A minibinder against a putative haloacid dehalogenase-like phosphatase

A methionine on a surface helix, a turn beyond an adjacent aspartate and arginine, marked the site studied on this putative haloacid dehalogenase-like hydrolase phosphatase from Alphaproteobacteria. The binder was a 64-residue miniprotein.

Target sequence: MTLIIFDCDGVLVNSEEIYLAAELAFLASAGVILERDVYTDTFMGLSPPMWQARLQSIIAEKRSAPLPPNFFARLDDHSTAQLEIHLAALPGARHTIGGLTALRCVASSTPSVRLRWKLQETGLIGLFDPHIFSSDMVLNGKPAPDLFLHAAAVMGVQPGDCVVVEDSVNGVMAGKAAGMQVIGFTAGAHCAGNHGDRLAMAGADRIVCSYGDLATALNGLGAQ

Starting binder: MSGLEDMSDEHMDRVLDRMLERIRRDYERTGDLEKLEAYLAIAREFVEFFARTRRERRERRAAQ

Predicted starting complex, target first:
Amino acid sequence: MTLIIFDCDGVLVNSEEIYLAAELAFLASAGVILERDVYTDTFMGLSPPMWQARLQSIIAEKRSAPLPPNFFARLDDHSTAQLEIHLAALPGARHTIGGLTALRCVASSTPSVRLRWKLQETGLIGLFDPHIFSSDMVLNGKPAPDLFLHAAAVMGVQPGDCVVVEDSVNGVMAGKAAGMQVIGFTAGAHCAGNHGDRLAMAGADRIVCSYGDLATALNGLGAQ
Amino acid sequence: MSGLEDMSDEHMDRVLDRMLERIRRDYERTGDLEKLEAYLAIAREFVEFFARTRRERRERRAAQ
Repeated sequence: MTLIIFDCDGVLVNSEEIYLAAELAFLASAGVILERDVYTDTFMGLSPPMWQARLQSIIAEKRSAPLPPNFFARLDDHSTAQLEIHLAALPGARHTIGGLTALRCVASSTPSVRLRWKLQETGLIGLFDPHIFSSDMVLNGKPAPDLFLHAAAVMGVQPGDCVVVEDSVNGVMAGKAAGMQVIGFTAGAHCAGNHGDRLAMAGADRIVCSYGDLATALNGLGAQ
Repeated sequence: MSGLEDMSDEHMDRVLDRMLERIRRDYERTGDLEKLEAYLAIAREFVEFFARTRRERRERRAAQ
């Protein structure tokens, strides 16, 4: 019996593309112009504190003036506002997941109330409810294995029979620490970039960049 | 990677071991020096973060 454990952000919903676009646009409005591919290659996979520190260093190199007051707080407010306007299911997610016969669930670092909101707003909640798990249900979040082990235990499936679908270094590490197979998901134009290489280097067993490729990879693991 | 600060040294070592093995296997299969360079650059990112995490953990313990 196989369980497929889906991350939410960057796997089910387009939140990573929204954050990327919002961050570039907000930085441009502050006079910091970064090429999209350079931004992606530099920052994908970094933890929030690492992201902020790296970005601050780049801003200091590109600007002679100090950053405006509360710059990072305002960037966060901007990114959050854009998410609430533009959140949508990733192309192919509803169709591919709706065709699966294997057990499936969601396991996300997003707090439970907001996670359910994301799944409801994108029309995906009916594919998963009540099998929706959040880091607020466990002691240690990703990259610790706690969330994925919790999901497997509630679903009654051994970790060795679980397949995790993840777009983040933290999530890949969590899945491998849980003793699970991990498919790194790099939806969209980023399939051949550093993002996929980071997921592979973090331990992902396969990298896929579309729901069509995901369906094929799942079938090859006997998870259909 | 704030969650990476909570990883045990043993967990970090397992990740590094797995990573180095993947680099070795990929280069043996392909002989591709440009890909090797890219993988080593990514590995350096992980090593720098793990080293900082261990140092900061050590400093927190010393301050207690």

Every structure and every shift in binding came from computation, with nothing measured. At the start, binder helix 1 lay against target M173, A200 and M201, the methionine in question. Helix 2 also met M201 and formed salt bridges with target D197 and R198, while the binder's N-terminal loop reached target P143. Each round made one edit to the working design, the best binder up to that point.

1. M19R replaced a methionine in binder helix 1 that rested against target M201. The edit probably impaired binding severely, and it was dropped. The variant could not be placed reliably on the target. A likely cause was the cost of bringing a charged guanidinium group, which needs water or polar partners, into a nonpolar contact.

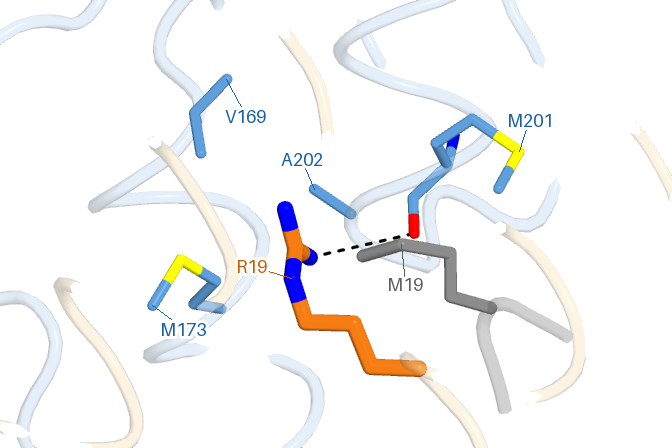
M19R with target V169, M173, M201 and A202, showing the old side chain in gray, the new one in orange and target residues in blue. The close-ups each come from a single predicted structure, whose polar contacts are dashed; the text counts only contacts that most of the models share.

2. A43K put lysine in place of a helix 2 alanine that had no persistent contact with the target. With this edit, predicted binding came out far weaker than for the working design, so alanine stayed. No dependable bound arrangement emerged, and the contacts did not explain the loss. The position may have had room only for a small side chain.

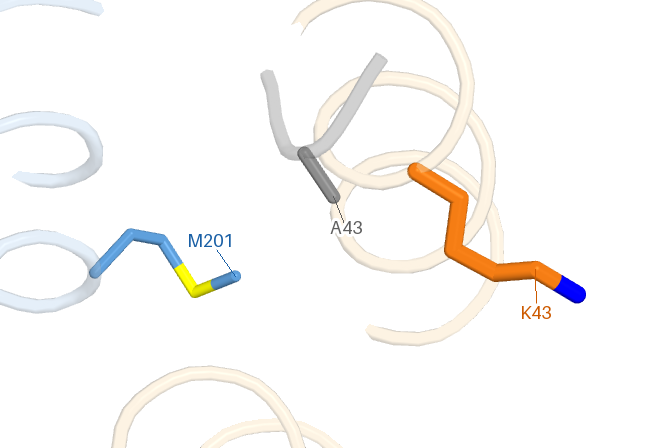
A43K near target M201, with the variant laid onto the earlier design's pose.

3. I42K changed a helix 2 isoleucine that lay against target D197, R198 and M201. In the predictions it tended to worsen binding greatly, and it was discarded. The binder's placement became uncertain. Lysine might in principle have paired with D197, but it also brought positive charge toward R198 and removed a branched hydrocarbon that presumably fitted against M201.

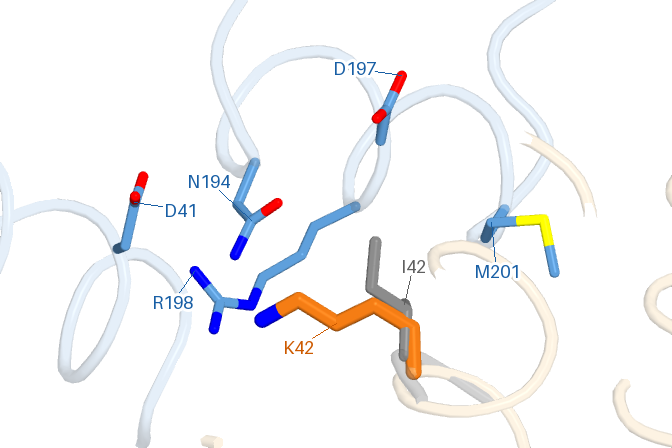
I42K overlaid on the earlier pose, with target N194, D197, R198 and M201.

4. I42Y set an aromatic ring at the same position, where isoleucine met target D197, R198 and M201. Predicted affinity was heavily compromised, and isoleucine remained. The model gave no trustworthy complex. Since an uncharged replacement also failed, charge alone seemed unlikely to account for this position's sensitivity, and shape probably mattered too.

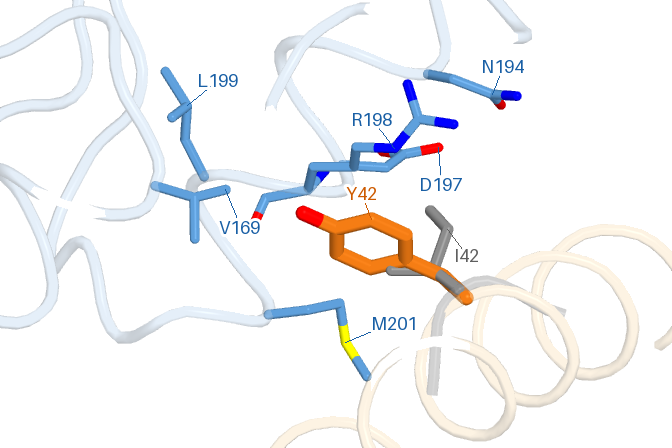
I42Y overlaid on the earlier pose, among target V169, D197, R198 and M201.

5. M19L exchanged the helix 1 methionine touching target M201 for another nonpolar residue. It probably weakened binding a great deal and was not kept. No well-defined binding mode remained to inspect. Together with M19R, this suggested a need for both nonpolar character and a slender, flexible chain, since leucine is similar in volume to methionine but branches and has a shorter reach.

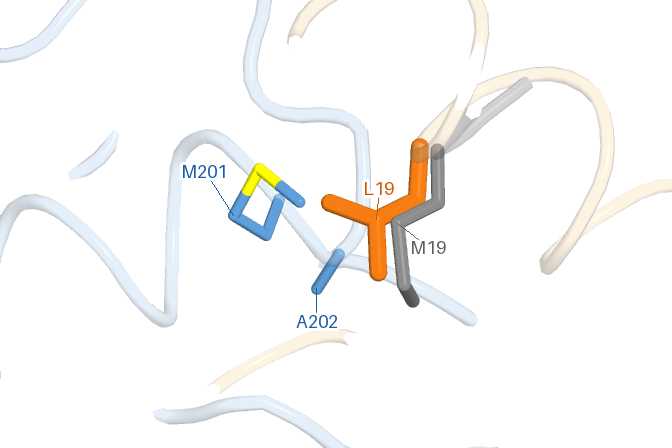
M19L beside target M201 and A202, superimposed on the earlier pose.

6. R18Q removed the charge from a helix 1 residue that only grazed target K176 and G203. With glutamine, computed binding came out weaker than for the working design, which kept its arginine. The variant's position on the target was unresolved. Removing a positive charge near a lysine might have been expected to help, and the faint original contacts did not explain the loss.

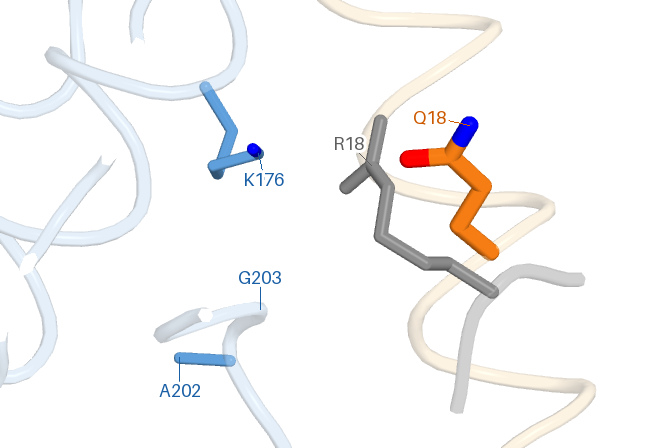
R18Q with target K176, A202 and G203.

7. D6N converted an aspartate in the binder's N-terminal loop, with no lasting target contact, into its neutral amide. The edit tended to improve modelled binding and entered the working design. Binder N6 lightly brushed target N140. An amide is easier to draw out of water than a carboxylate and can donate hydrogen bonds, either of which may have suited this target loop.

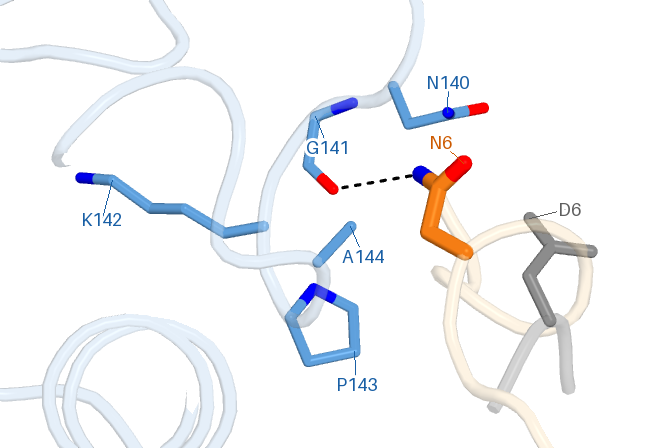
D6N beside target N140, G141, K142, P143 and A144.

8. I42W placed the largest aromatic side chain where the binder's isoleucine touched target D197, R198 and M201. Expected affinity was severely compromised, and the edit was rejected. Again no credible complex formed in the model. The results for lysine, tyrosine and tryptophan together implied a confined space that suited a compact aliphatic residue.

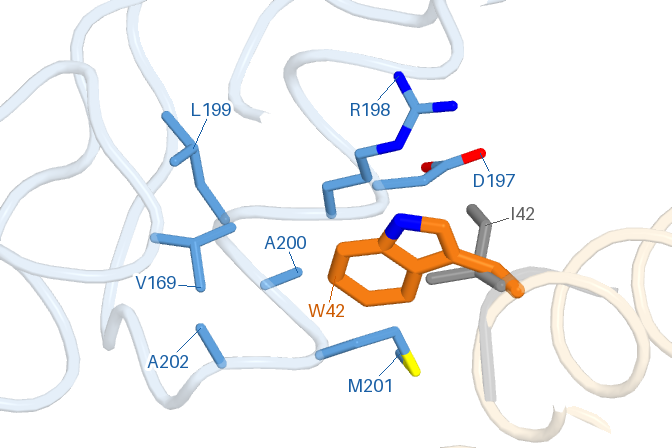
I42W superimposed on the earlier pose, with target V169 and D197 through A202.

9. Y39K replaced a helix 2 tyrosine that leaned on target D197 and M201. It probably impaired binding, so tyrosine was retained. Binder K39 still touched M201 but did not engage D197 despite their opposite charges, and binder R22 lost its hydrogen bond to the backbone of target A204. An unpaired charge beside the methionine may have unsettled this edge of the interface.

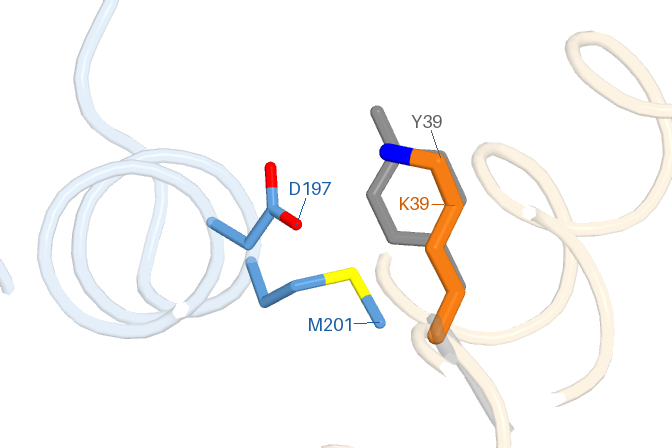
Y39K with target D197 and M201.

10. Y39L substituted leucine for that same tyrosine over target D197 and M201. With this edit, predicted binding came out stronger than for the working design, and it was carried forward alongside D6N. Binder L39 kept both contacts. The partners were unchanged, so the gain plausibly came from a better fit, with neither tyrosine's bulk nor lysine's charge.

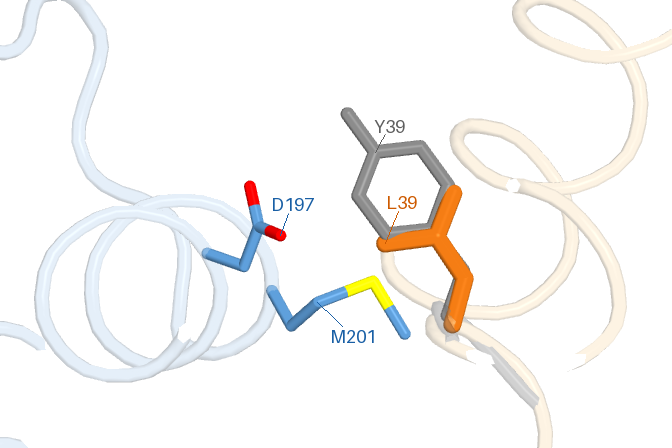
Y39L with target D197 and M201.

11. R22M altered a helix 1 arginine that lay along target A200 and M201. It tended to worsen computed binding and was set aside. Binder M22 kept both contacts. Elsewhere, binder R18 and I42 gained contact with target G203 and N194, respectively, while binder N6 lost contact with target G141. Methionine could not donate the hydrogen bonds that arginine had made to the target backbone in the starting model, which may have accounted for the loss.

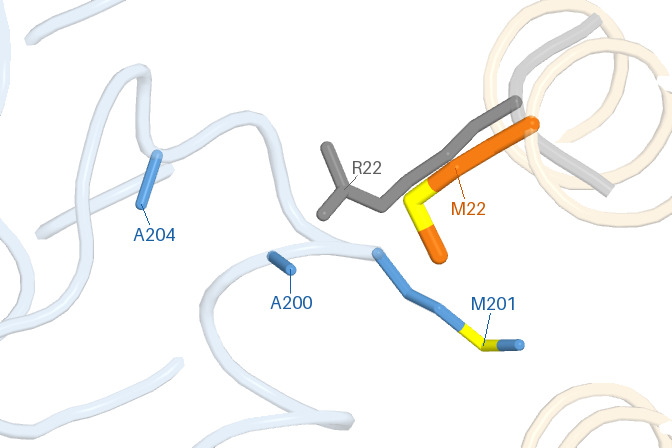
R22M with target A200, M201 and A204.

12. F49E put a carboxylate in place of a helix 2 phenylalanine that sat against target P49 and M50. Predicted affinity was improved, and the edit joined the working design. Binder E49 only skimmed target S47 and M50, but the N-terminal loop changed its contacts. Binder M1 met target V169, the backbone of binder S2 hydrogen-bonded to target N170, and binder L4 settled on target P143, although binder N6 lost its packing against target G141. The benefit was therefore probably indirect, with removal of the ring letting the loop seat better.

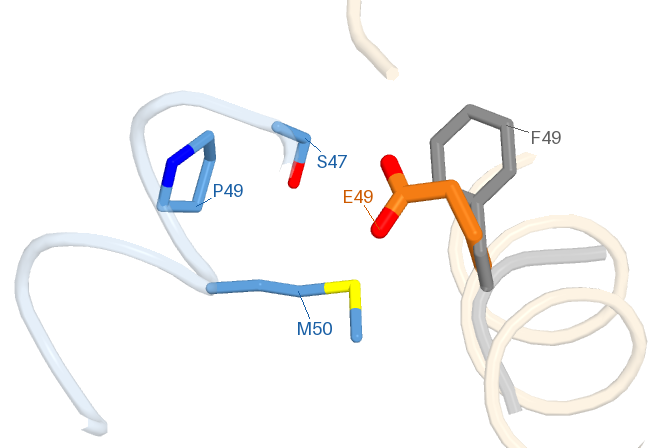
Binder edit F49E with target S47, P49 and M50.

13. H11E replaced a helix 1 histidine that touched target M173 and A177 and hydrogen-bonded to the M173 backbone. The edit probably weakened binding and was not adopted. Binder E11 kept only the A177 contact. Histidine can donate a hydrogen bond to a backbone carbonyl and lay its ring against methionine, and an ionized glutamate presumably could fill neither role.

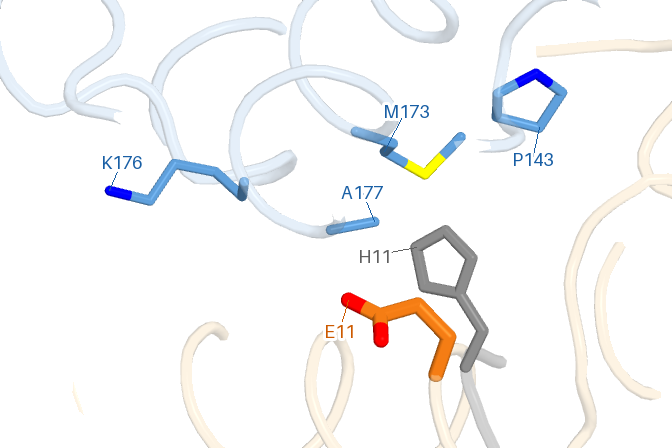
H11E with target P143, M173, K176 and A177.

14. L4R changed the binder's loop leucine that rested on target P143. With arginine, modelled binding came out far weaker than for the working design, and leucine stayed. Binder R4 hydrogen-bonded to target N170, but binder S2 lost its own bond to that residue and binder M1 left target V169. New contacts from binder F46 to target M201 and from binder R52 to target P49 did not compensate. The leucine had apparently anchored the loop.

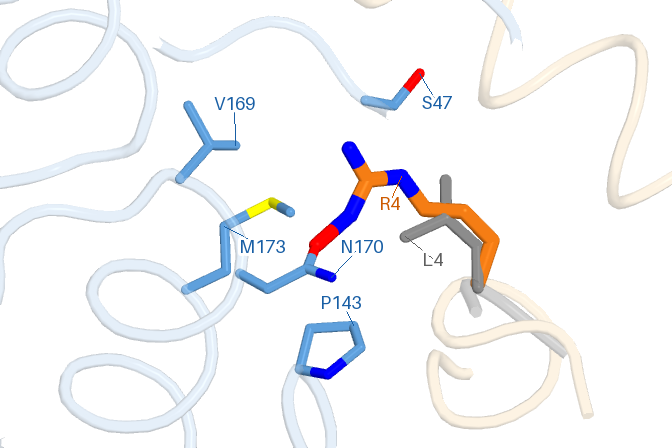
L4R with target S47, P143, V169, N170 and M173.

15. A38I enlarged a helix 2 alanine that made no consistent contact with the target. Computed affinity was improved, and the edit was kept. Binder I38 just reached target N194 and D197, while binder F46 gained contact with target M201. The added bulk may have filled space at the rim and nudged the helix into a better position.

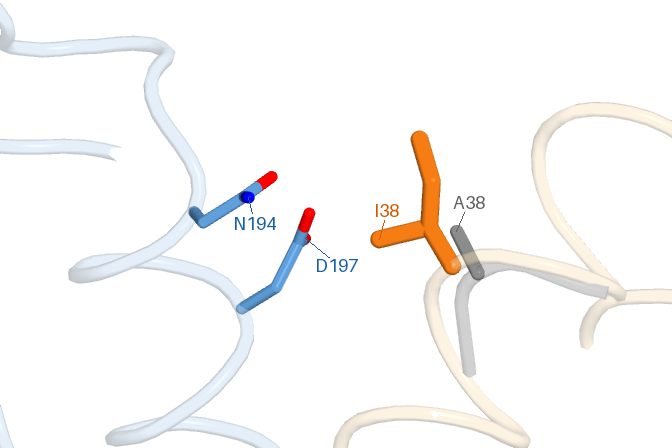
A38I with target N194 and D197.

The best design overall combined D6N, A38I, Y39L and F49E. It was predicted to bind far better than the starting binder, and its interface was modelled with confidence.

Final binder: MSGLENMSDEHMDRVLDRMLERIRRDYERTGDLEKLEILLAIAREFVEEFARTRRERRERRAAQ

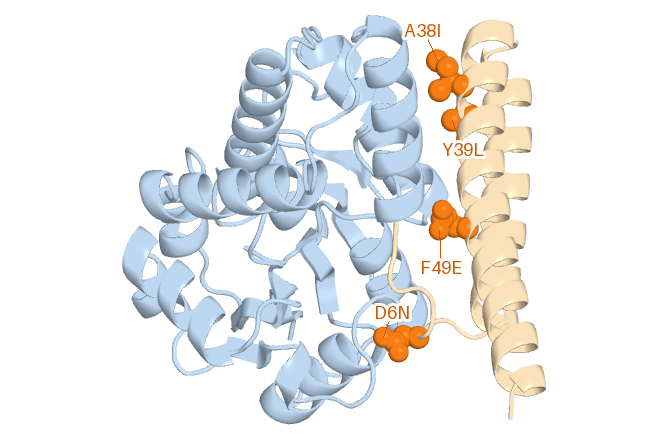
The whole final complex, with the target in pale blue, the binder in pale orange and the side chains that differ from the start as orange spheres.

The predictions favored a closely fitted nonpolar surface around target M201, supplied by binder M19, I23, L39, I42 and F46. Among the residues tried, methionine suited position 19, leucine suited 39, and isoleucine suited both 42 and the rim position 38. A second patch, around target P143, V169 and M173, took the nonpolar side chains of binder M1, L4, M7 and V15.

Around these patches, the models favored hydrogen-bond donors able to reach the target backbone: binder N6 to target G141, binder H11 to target M173, and binder R22 to target A200 and A204. Binder K35 and E45 paired with target D197 and R198, respectively, though neither salt bridge was tested by editing those residues. Glutamate was preferred to phenylalanine at binder position 49, and arginine to glutamine at 18 despite the like charge of target K176 nearby.

The changes to avoid, by these predictions, were positive charge at binder positions 4, 19, 39, 42 and 43, large aromatic rings at 42, loss of the donors at 11 and 22, and even the seemingly conservative leucine at 19.